# Designing a minibinder for peptide-methionine (R)-S-oxide reductase

The target is peptide-methionine (R)-S-oxide reductase from Actinomycetes.

Target sequence: MTDFNLIADAEWRKRLSPEEYHVLRQGGTEPPGIGKYTNTTTEGVYSCRACGTELFRSTEKFESHCGWPSFFSPADSGKVIERQDTSLGMVRTEVLCANCGSHLGHVFAGEGYDTPTDLRYCINSICLDLDERPLE

Starting binder sequence: GEEEEKKKKKRRKLRRLLNIAYQLRAMLEDLIEFYIEYPGEITPEEAIELAKFILKMMKKVRRQMIEVLKSR

Predicted structure:
């Protein structure tokens, strides 16, 4: 069992492309509208690109028209960590992979979407790998 | 009533636009940081084109905010 908290920064730079490293390990954001999963409706499971743990399922994905993949809930509440992000002079809630600590994106509340939670996990596509399969 | 529901939809739209604006601002900063930290991964021309795209989207969001504030 790999303990991803023990992986050195130099090893992450080997495992990930520069773009992946910038987002997953340095907290960057991919451009809106061009991420490979922004408009995807394919059935399946979205796993963390850095460590492979399951994070989201297609059943929680919804169309928000914001330019990034949107989920109203993670697969399990223990799969992500949420923390305050006050960078750039604004307050947002950062979403991290609970298994490896990689930055995934942000979560927004109270936007009035017709979903069970009224939360929008706004996740960078580059942080995810989709395993396409029927969900029963 | 109908007037209260209309005001709620307006506030929801503005909140969504504000959150998009936050993300676009963060991305413009991230683009420059990426260009600095990873020399050679993107060309200056590619960085300029992406920055123009981000700025265009920011302008669009600002216009949409104004239109919502004007109401209908």

None of these binders has been made or assayed; all structures and binding effects are computed predictions.

## The first helix and its surroundings

Trial 1. With the starting binder as the reference, what does changing its arginine 16 to glutamate do?

Result: Computed binding goes down sharply. Binder Arg16 hydrogen bonds to the backbone of target Glu111 and Gly112 and lies against Tyr113. The variant cannot be placed reliably, but its new negative charge plausibly repels Glu111.

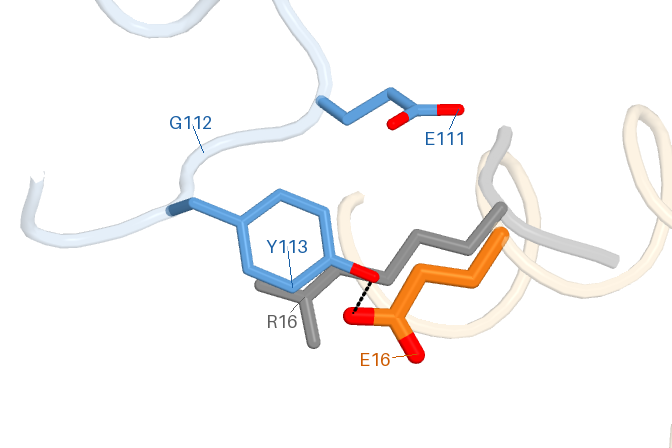
Binder arginine 16 (old side chain, gray) to glutamate (new, orange), with target Glu111, Gly112 and Tyr113 (blue). Only one of the repeated predictions is pictured each time, with dashes for its possible hydrogen bonds; the text goes by what most predictions agree on, which may be fewer bonds.

Trial 2. How does the binder fare with tyrosine 22 to isoleucine, arginine 25 to methionine and aspartate 30 to threonine?

Result: Predicted binding is greatly reduced. In the reference, Tyr22 and Arg25 touch target Met90, while Arg25 and Asp30 hydrogen bond to the target backbone at Leu88 and Thr29, respectively. No dependable complex emerges to show which substitution matters.

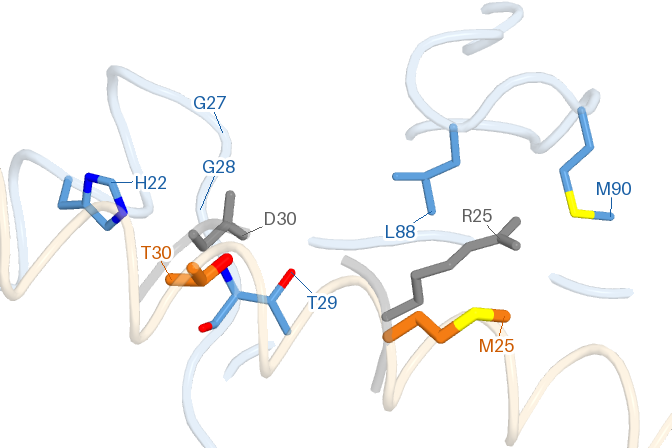
Aspartate 30 to threonine and arginine 25 to methionine, near target Thr29, Leu88 and Met90.

Trial 3. What about tyrosine 22 to valine, glutamine 23 to glycine and phenylalanine 34 to valine?

Result: Computed binding goes down. Binder Gln23 meets target Trp68 and Phe108 and hydrogen bonds to Arg92; binder Phe34 covers target Pro18, Glu19 and His22. The new arrangement is uncertain, but smaller residues probably bury less surface, and glycine can loosen a helix.

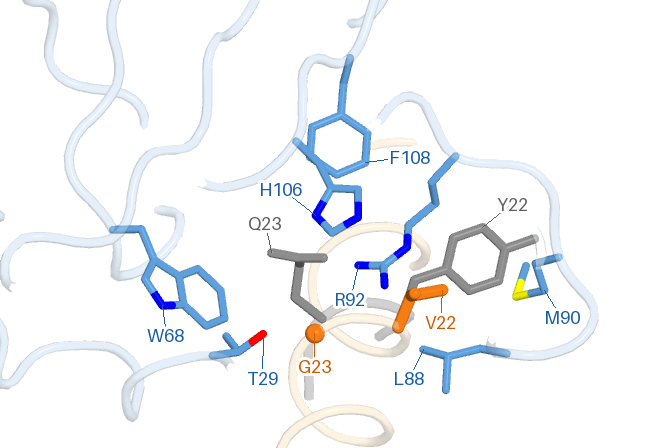
Glutamine 23 to glycine and tyrosine 22 to valine, near target Trp68, Met90 and Phe108.

Trial 4. What follows from arginine 16 to tryptophan, methionine 27 to leucine, phenylalanine 34 to asparagine and phenylalanine 53 to isoleucine?

Result: The set is predicted to be very damaging. Binder Met27 rests on target Glu30, Pro31, Pro32 and Trp68, and binder Phe53 also reaches Pro32. Losing Arg16's hydrogen bonds may contribute, though the new contacts are unresolved.

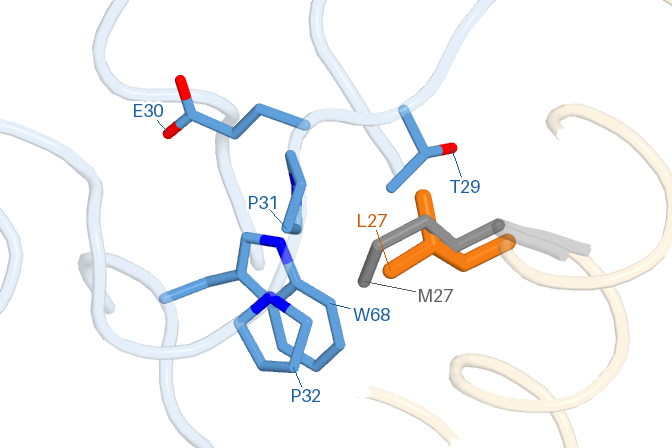
Methionine 27 to leucine, near target Pro31, Pro32 and Trp68.

Trial 5. How do arginine 12 to lysine, glutamine 23 to glutamate and aspartate 30 to serine compare with the reference?

Result: Predicted binding is improved, and this variant becomes the reference. Binder Lys12 keeps the contacts with target Glu111 and Gly112. Glu23 turns the hydrogen bond with target Arg92 into a salt bridge, pairing opposite charges. Ser30 keeps the bond to target Thr29 and adds a backbone hydrogen bond to target His22. Any of the three could contribute.

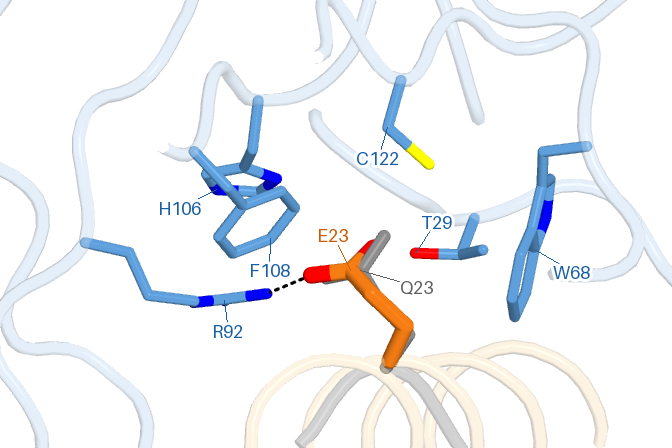
Glutamine 23 to glutamate, near target Trp68, Arg92 and Phe108.

Trial 6. What is the effect of leucine 24 to lysine?

Result: Computed binding goes down steeply. In the reference, Leu24 sits against target Trp68. The variant has no trustworthy placement; burying a charge beside that ring is a likely cost.

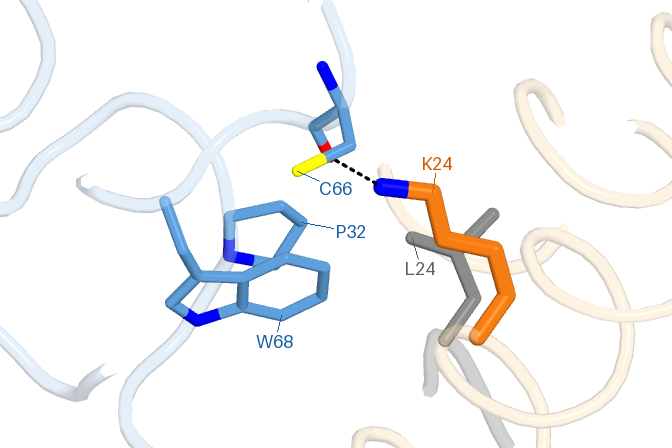
Leucine 24 to lysine, near target Pro32, Cys66 and Trp68.

Trial 7. What happens with lysine 12 to serine, asparagine 19 to leucine, isoleucine 20 to leucine and arginine 25 to isoleucine?

Result: The variant is far inferior by the score. Binder Asn19 hydrogen bonds to target Glu111, Ile20 touches target Cys66, and Arg25 grazes target Leu88. Removing Lys12 and Asn19 may deprive Glu111 of polar partners, but the modelled complex is too uncertain to tell.

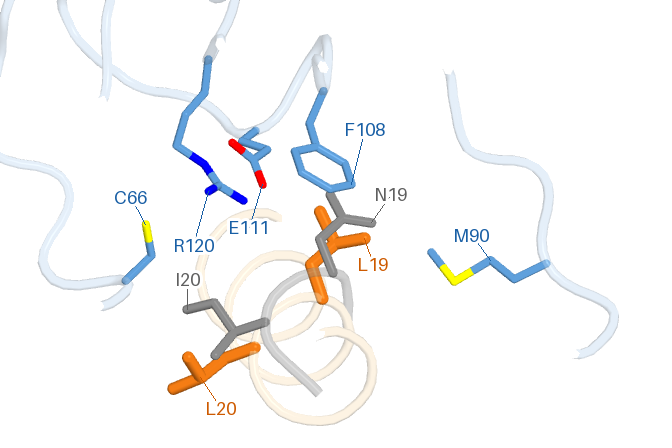
Asparagine 19 to leucine and isoleucine 20 to leucine, near target Cys66, Phe108 and Glu111.

## Both helices and the connecting loop

Trial 8. On the binder's second helix, what does leucine 50 to isoleucine do?

Result: Predicted binding is essentially unchanged, and the reference stays. Both side chains touch target Pro31, consistent with their similar size and nonpolar character.

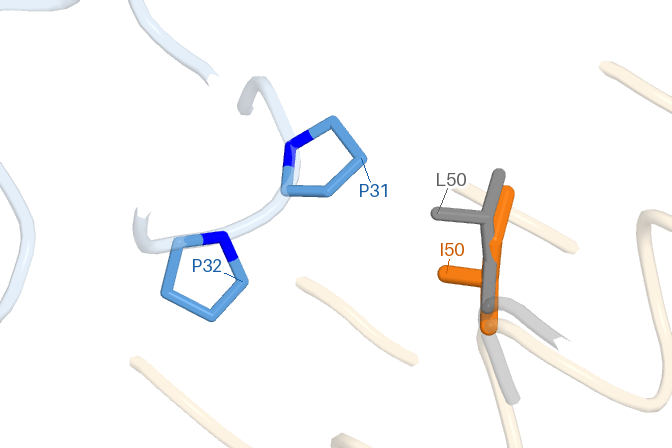
Leucine 50 to isoleucine, near target Pro31 and Pro32.

Trial 9. What about arginine 16 to histidine, glutamate 23 to glutamine and serine 30 to aspartate?

Result: Predicted binding is greatly reduced. Two substitutions restore starting residues, while histidine, shorter than arginine and mostly neutral, probably cannot reproduce the bonds to target Glu111 and Gly112. No reliable geometry is available to confirm this.

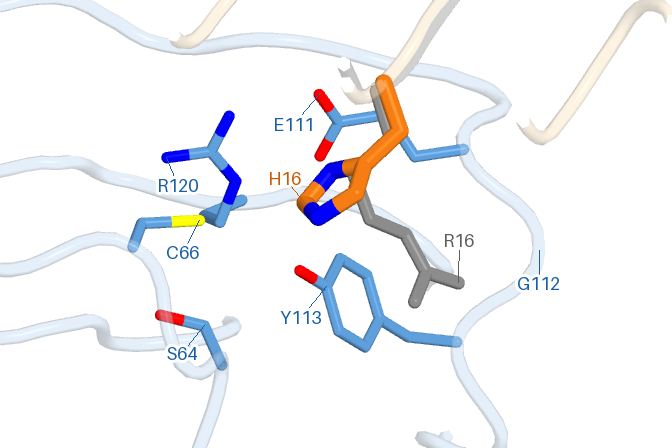
Arginine 16 to histidine, near target Glu111, Gly112 and Tyr113.

Trial 10. How does the binder respond to glutamate 33 to lysine, tyrosine 38 to phenylalanine, leucine 50 to tyrosine and phenylalanine 53 to methionine?

Result: Computed binding goes up, and all four enter the reference. Binder Phe38 gives up tyrosine's hydrogen bonds to target Arg13 and Gln26, keeps Pro18 and gains Tyr21. Position 50 shifts from target Pro31 to Ile34, and binder Lys12 gains target Gly110. Lys33 and Met53 only brush their predecessors' partners, target His22 and Pro32. The new nonpolar contacts may outweigh these losses, though no substitution is isolated.

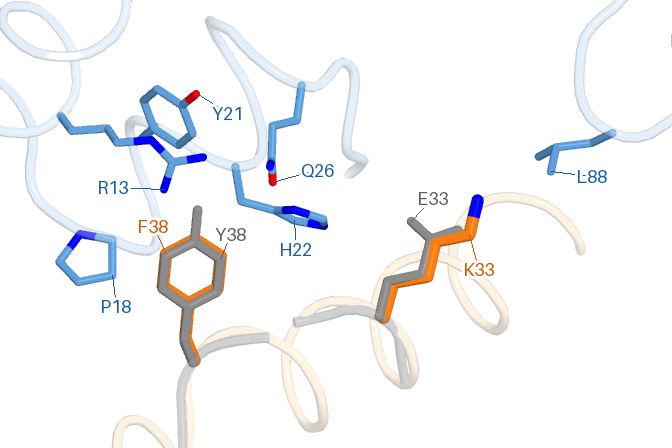
Tyrosine 38 to phenylalanine and glutamate 33 to lysine, near target Pro18, Tyr21 and His22.

Trial 11. What comes of serine 30 to histidine, phenylalanine 34 to lysine and phenylalanine 38 to glutamine?

Result: The combination is predicted to be severely damaging. Both binder rings that cover target Pro18 are removed, and histidine may crowd target Gly28 and Thr29 where serine fits. These remain inferences, since the variant's position is unclear.

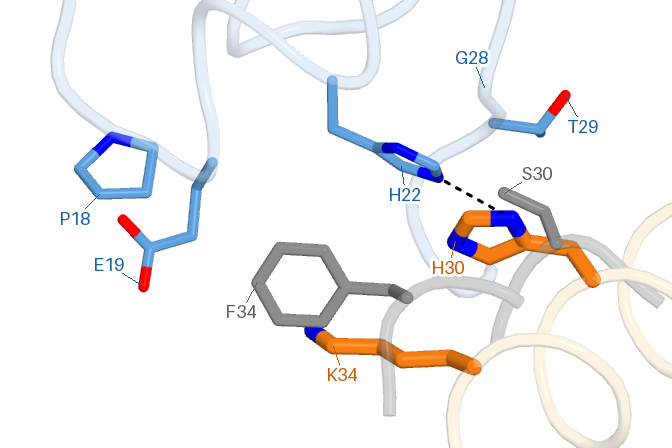
Serine 30 to histidine and phenylalanine 34 to lysine, near target Pro18, His22 and Thr29.

Trial 12. How does methionine 53 to leucine fare?

Result: It is predicted to be tolerated, and the reference keeps Met53. Either side chain only skims target Pro32, so little seems to be at stake.

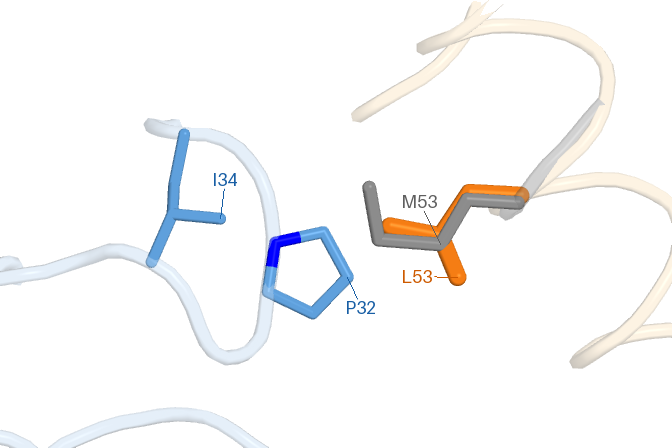
Methionine 53 to leucine, near target Pro32 and Ile34.

## The center of the interface and its flanks

Trial 13. What is the effect of methionine 27 to alanine?

Result: Computed binding goes up sharply, and Ala27 joins the reference. Methionine touches target Thr29 through Pro32 and Trp68; alanine touches only Thr29. Binder Leu24 gains target Pro32, while Ser30 loses a hydrogen bond to target His22. The contacts alone do not explain the gain; perhaps a small side chain lets the helix settle more comfortably.

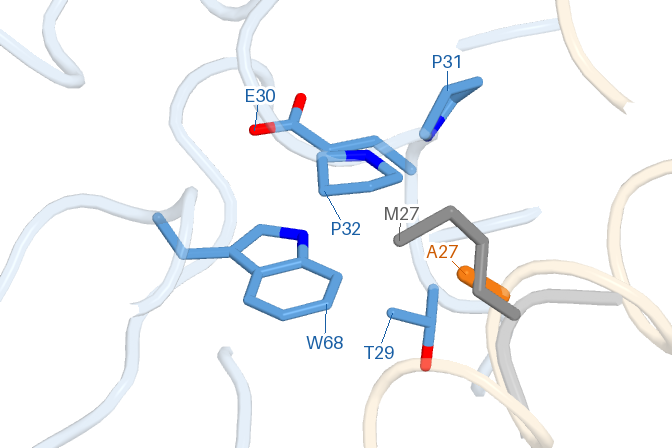
Methionine 27 to alanine, near target Thr29, Pro32 and Trp68.

Trial 14. What does glutamate 23 to methionine do?

Result: Predicted binding is about the same, so the reference stands. Binder Glu23, now salt-bridged to target Arg120, lies against target Trp68, Phe108 and Cys122. Methionine loses the bridge, keeps those neighbors and adds target His106; binder Lys12 also loses its bridge to target Asp118. Nonpolar packing may compensate for the lost charge pairs.

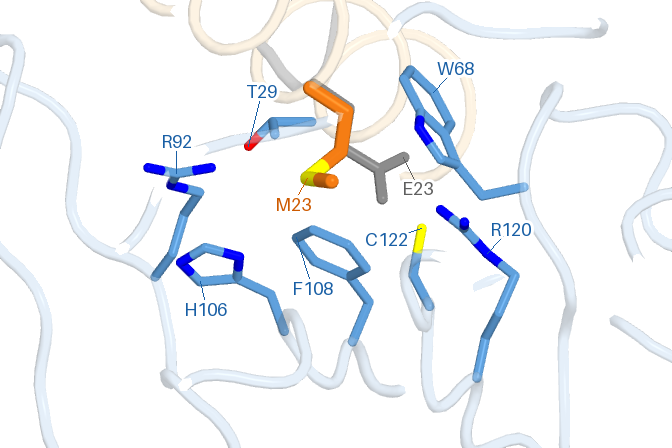
Glutamate 23 to methionine, near target Trp68, His106, Phe108 and Arg120.

Trial 15. What about alanine 26 to methionine?

Result: Computed binding holds steady, and Ala26 stays. Alanine lightly contacts target Thr29, Leu88 and Arg92, whereas methionine leans on Leu88, apparently for no net benefit.

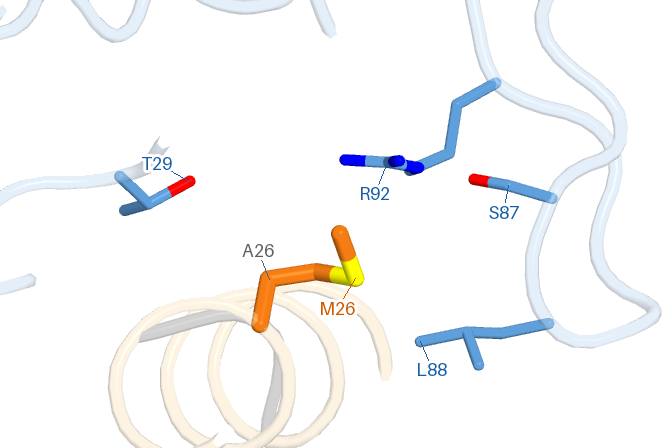
Alanine 26 to methionine, near target Thr29, Leu88 and Arg92.

Trial 16. How do asparagine 19 to leucine, isoleucine 20 to tyrosine and tyrosine 50 to lysine compare with the reference?

Result: The variant is inferior by the score. Binder Leu19 cannot keep asparagine's hydrogen bond to target Glu111, and Lys50 makes only glancing contact with target Pro31 and Ile34. Binder Lys12 and Arg15 lose target Gly110, and Lys12 its bridge to target Asp118. Together these losses seem to outweigh Tyr20's added contact with target Trp68.

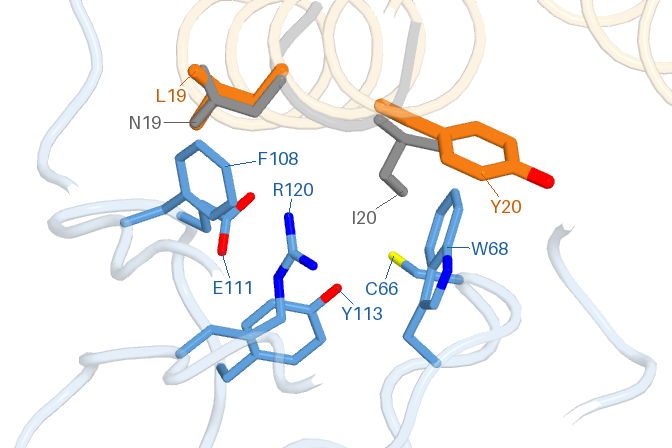
Asparagine 19 to leucine and isoleucine 20 to tyrosine, near target Cys66, Trp68 and Glu111.

Trial 17. What follows from tyrosine 22 to arginine, arginine 25 to histidine and phenylalanine 38 to arginine?

Result: The set is predicted to be tolerated but is not carried forward. Binder Arg22 and His25 both touch target Met90, though the bond to target Leu88 goes. Arg38 keeps target Pro18, loses Tyr21 and approaches the like-charged Arg13. The contacts leave unclear why this costs so little.

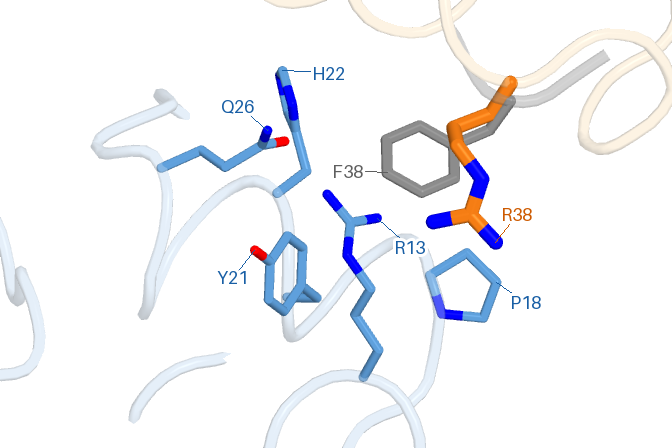
Phenylalanine 38 to arginine, near target Arg13, Pro18 and Tyr21.

Trial 18. What happens with lysine 12 to arginine, serine 30 to aspartate and lysine 33 to arginine?

Result: Predicted binding is effectively unchanged, and the reference remains. Binder Arg12 lacks lysine's bridge to target Asp118, Asp30 adds a hydrogen bond to target Thr29, and position 33 still hardly reaches target His22. The loss and gain may cancel.

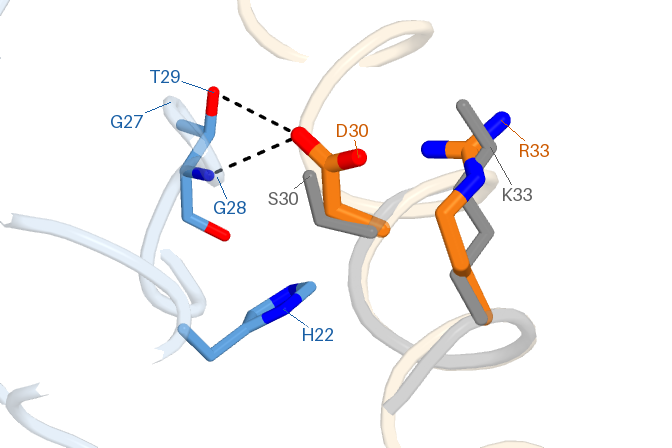
Serine 30 to aspartate and lysine 33 to arginine, near target His22, Gly28 and Thr29.

## The whole interface

The best design comes from trial 13 and also carries the substitutions of trials 5 and 10. Its predicted binding is greatly improved over the start, and its interface is modelled with confidence.

Final binder sequence: GEEEEKKKKKRKKLRRLLNIAYELRAALESLIKFYIEFPGEITPEEAIEYAKMILKMMKKVRRQMIEVLKSR

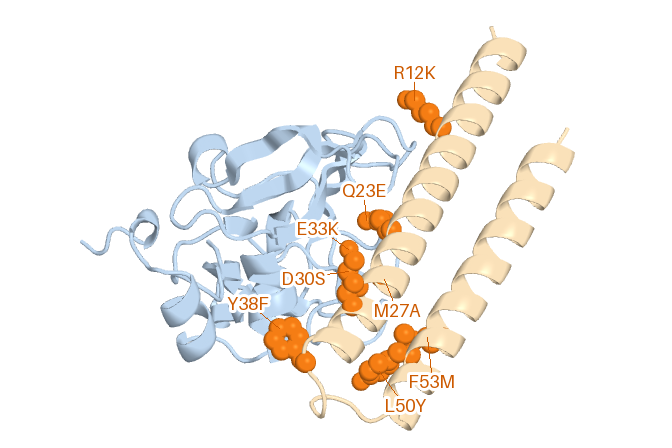
The final complex, with the target pale blue, the binder pale orange and side chains that differ from the start as orange spheres.

The predictions favor a binder whose first helix carries most of the interface. Facing the target's Glu111 loop, they favor Arg16, supported by a positive residue at 12 and hydrogen-bonding Asn19. In the center, they favor nonpolar Leu24 against target Pro32 and Trp68, glutamate or methionine at 23, and especially a small alanine at 27. Farther along, on evidence from grouped substitutions, they favor serine or aspartate at 30, Phe34 and Phe38 over target Pro18, and Tyr50 against target Ile34. Binder positions 22, 25, 26, 33, 38 and 53 allow some variation.

The clearest things to avoid, by these predictions, are a negative charge at binder position 16, a positive charge at 24 and methionine's bulk at 27. Every combination that replaces Arg16, Asn19 and Ile20, or Phe34 also reduces predicted binding, although the share of each substitution is unknown.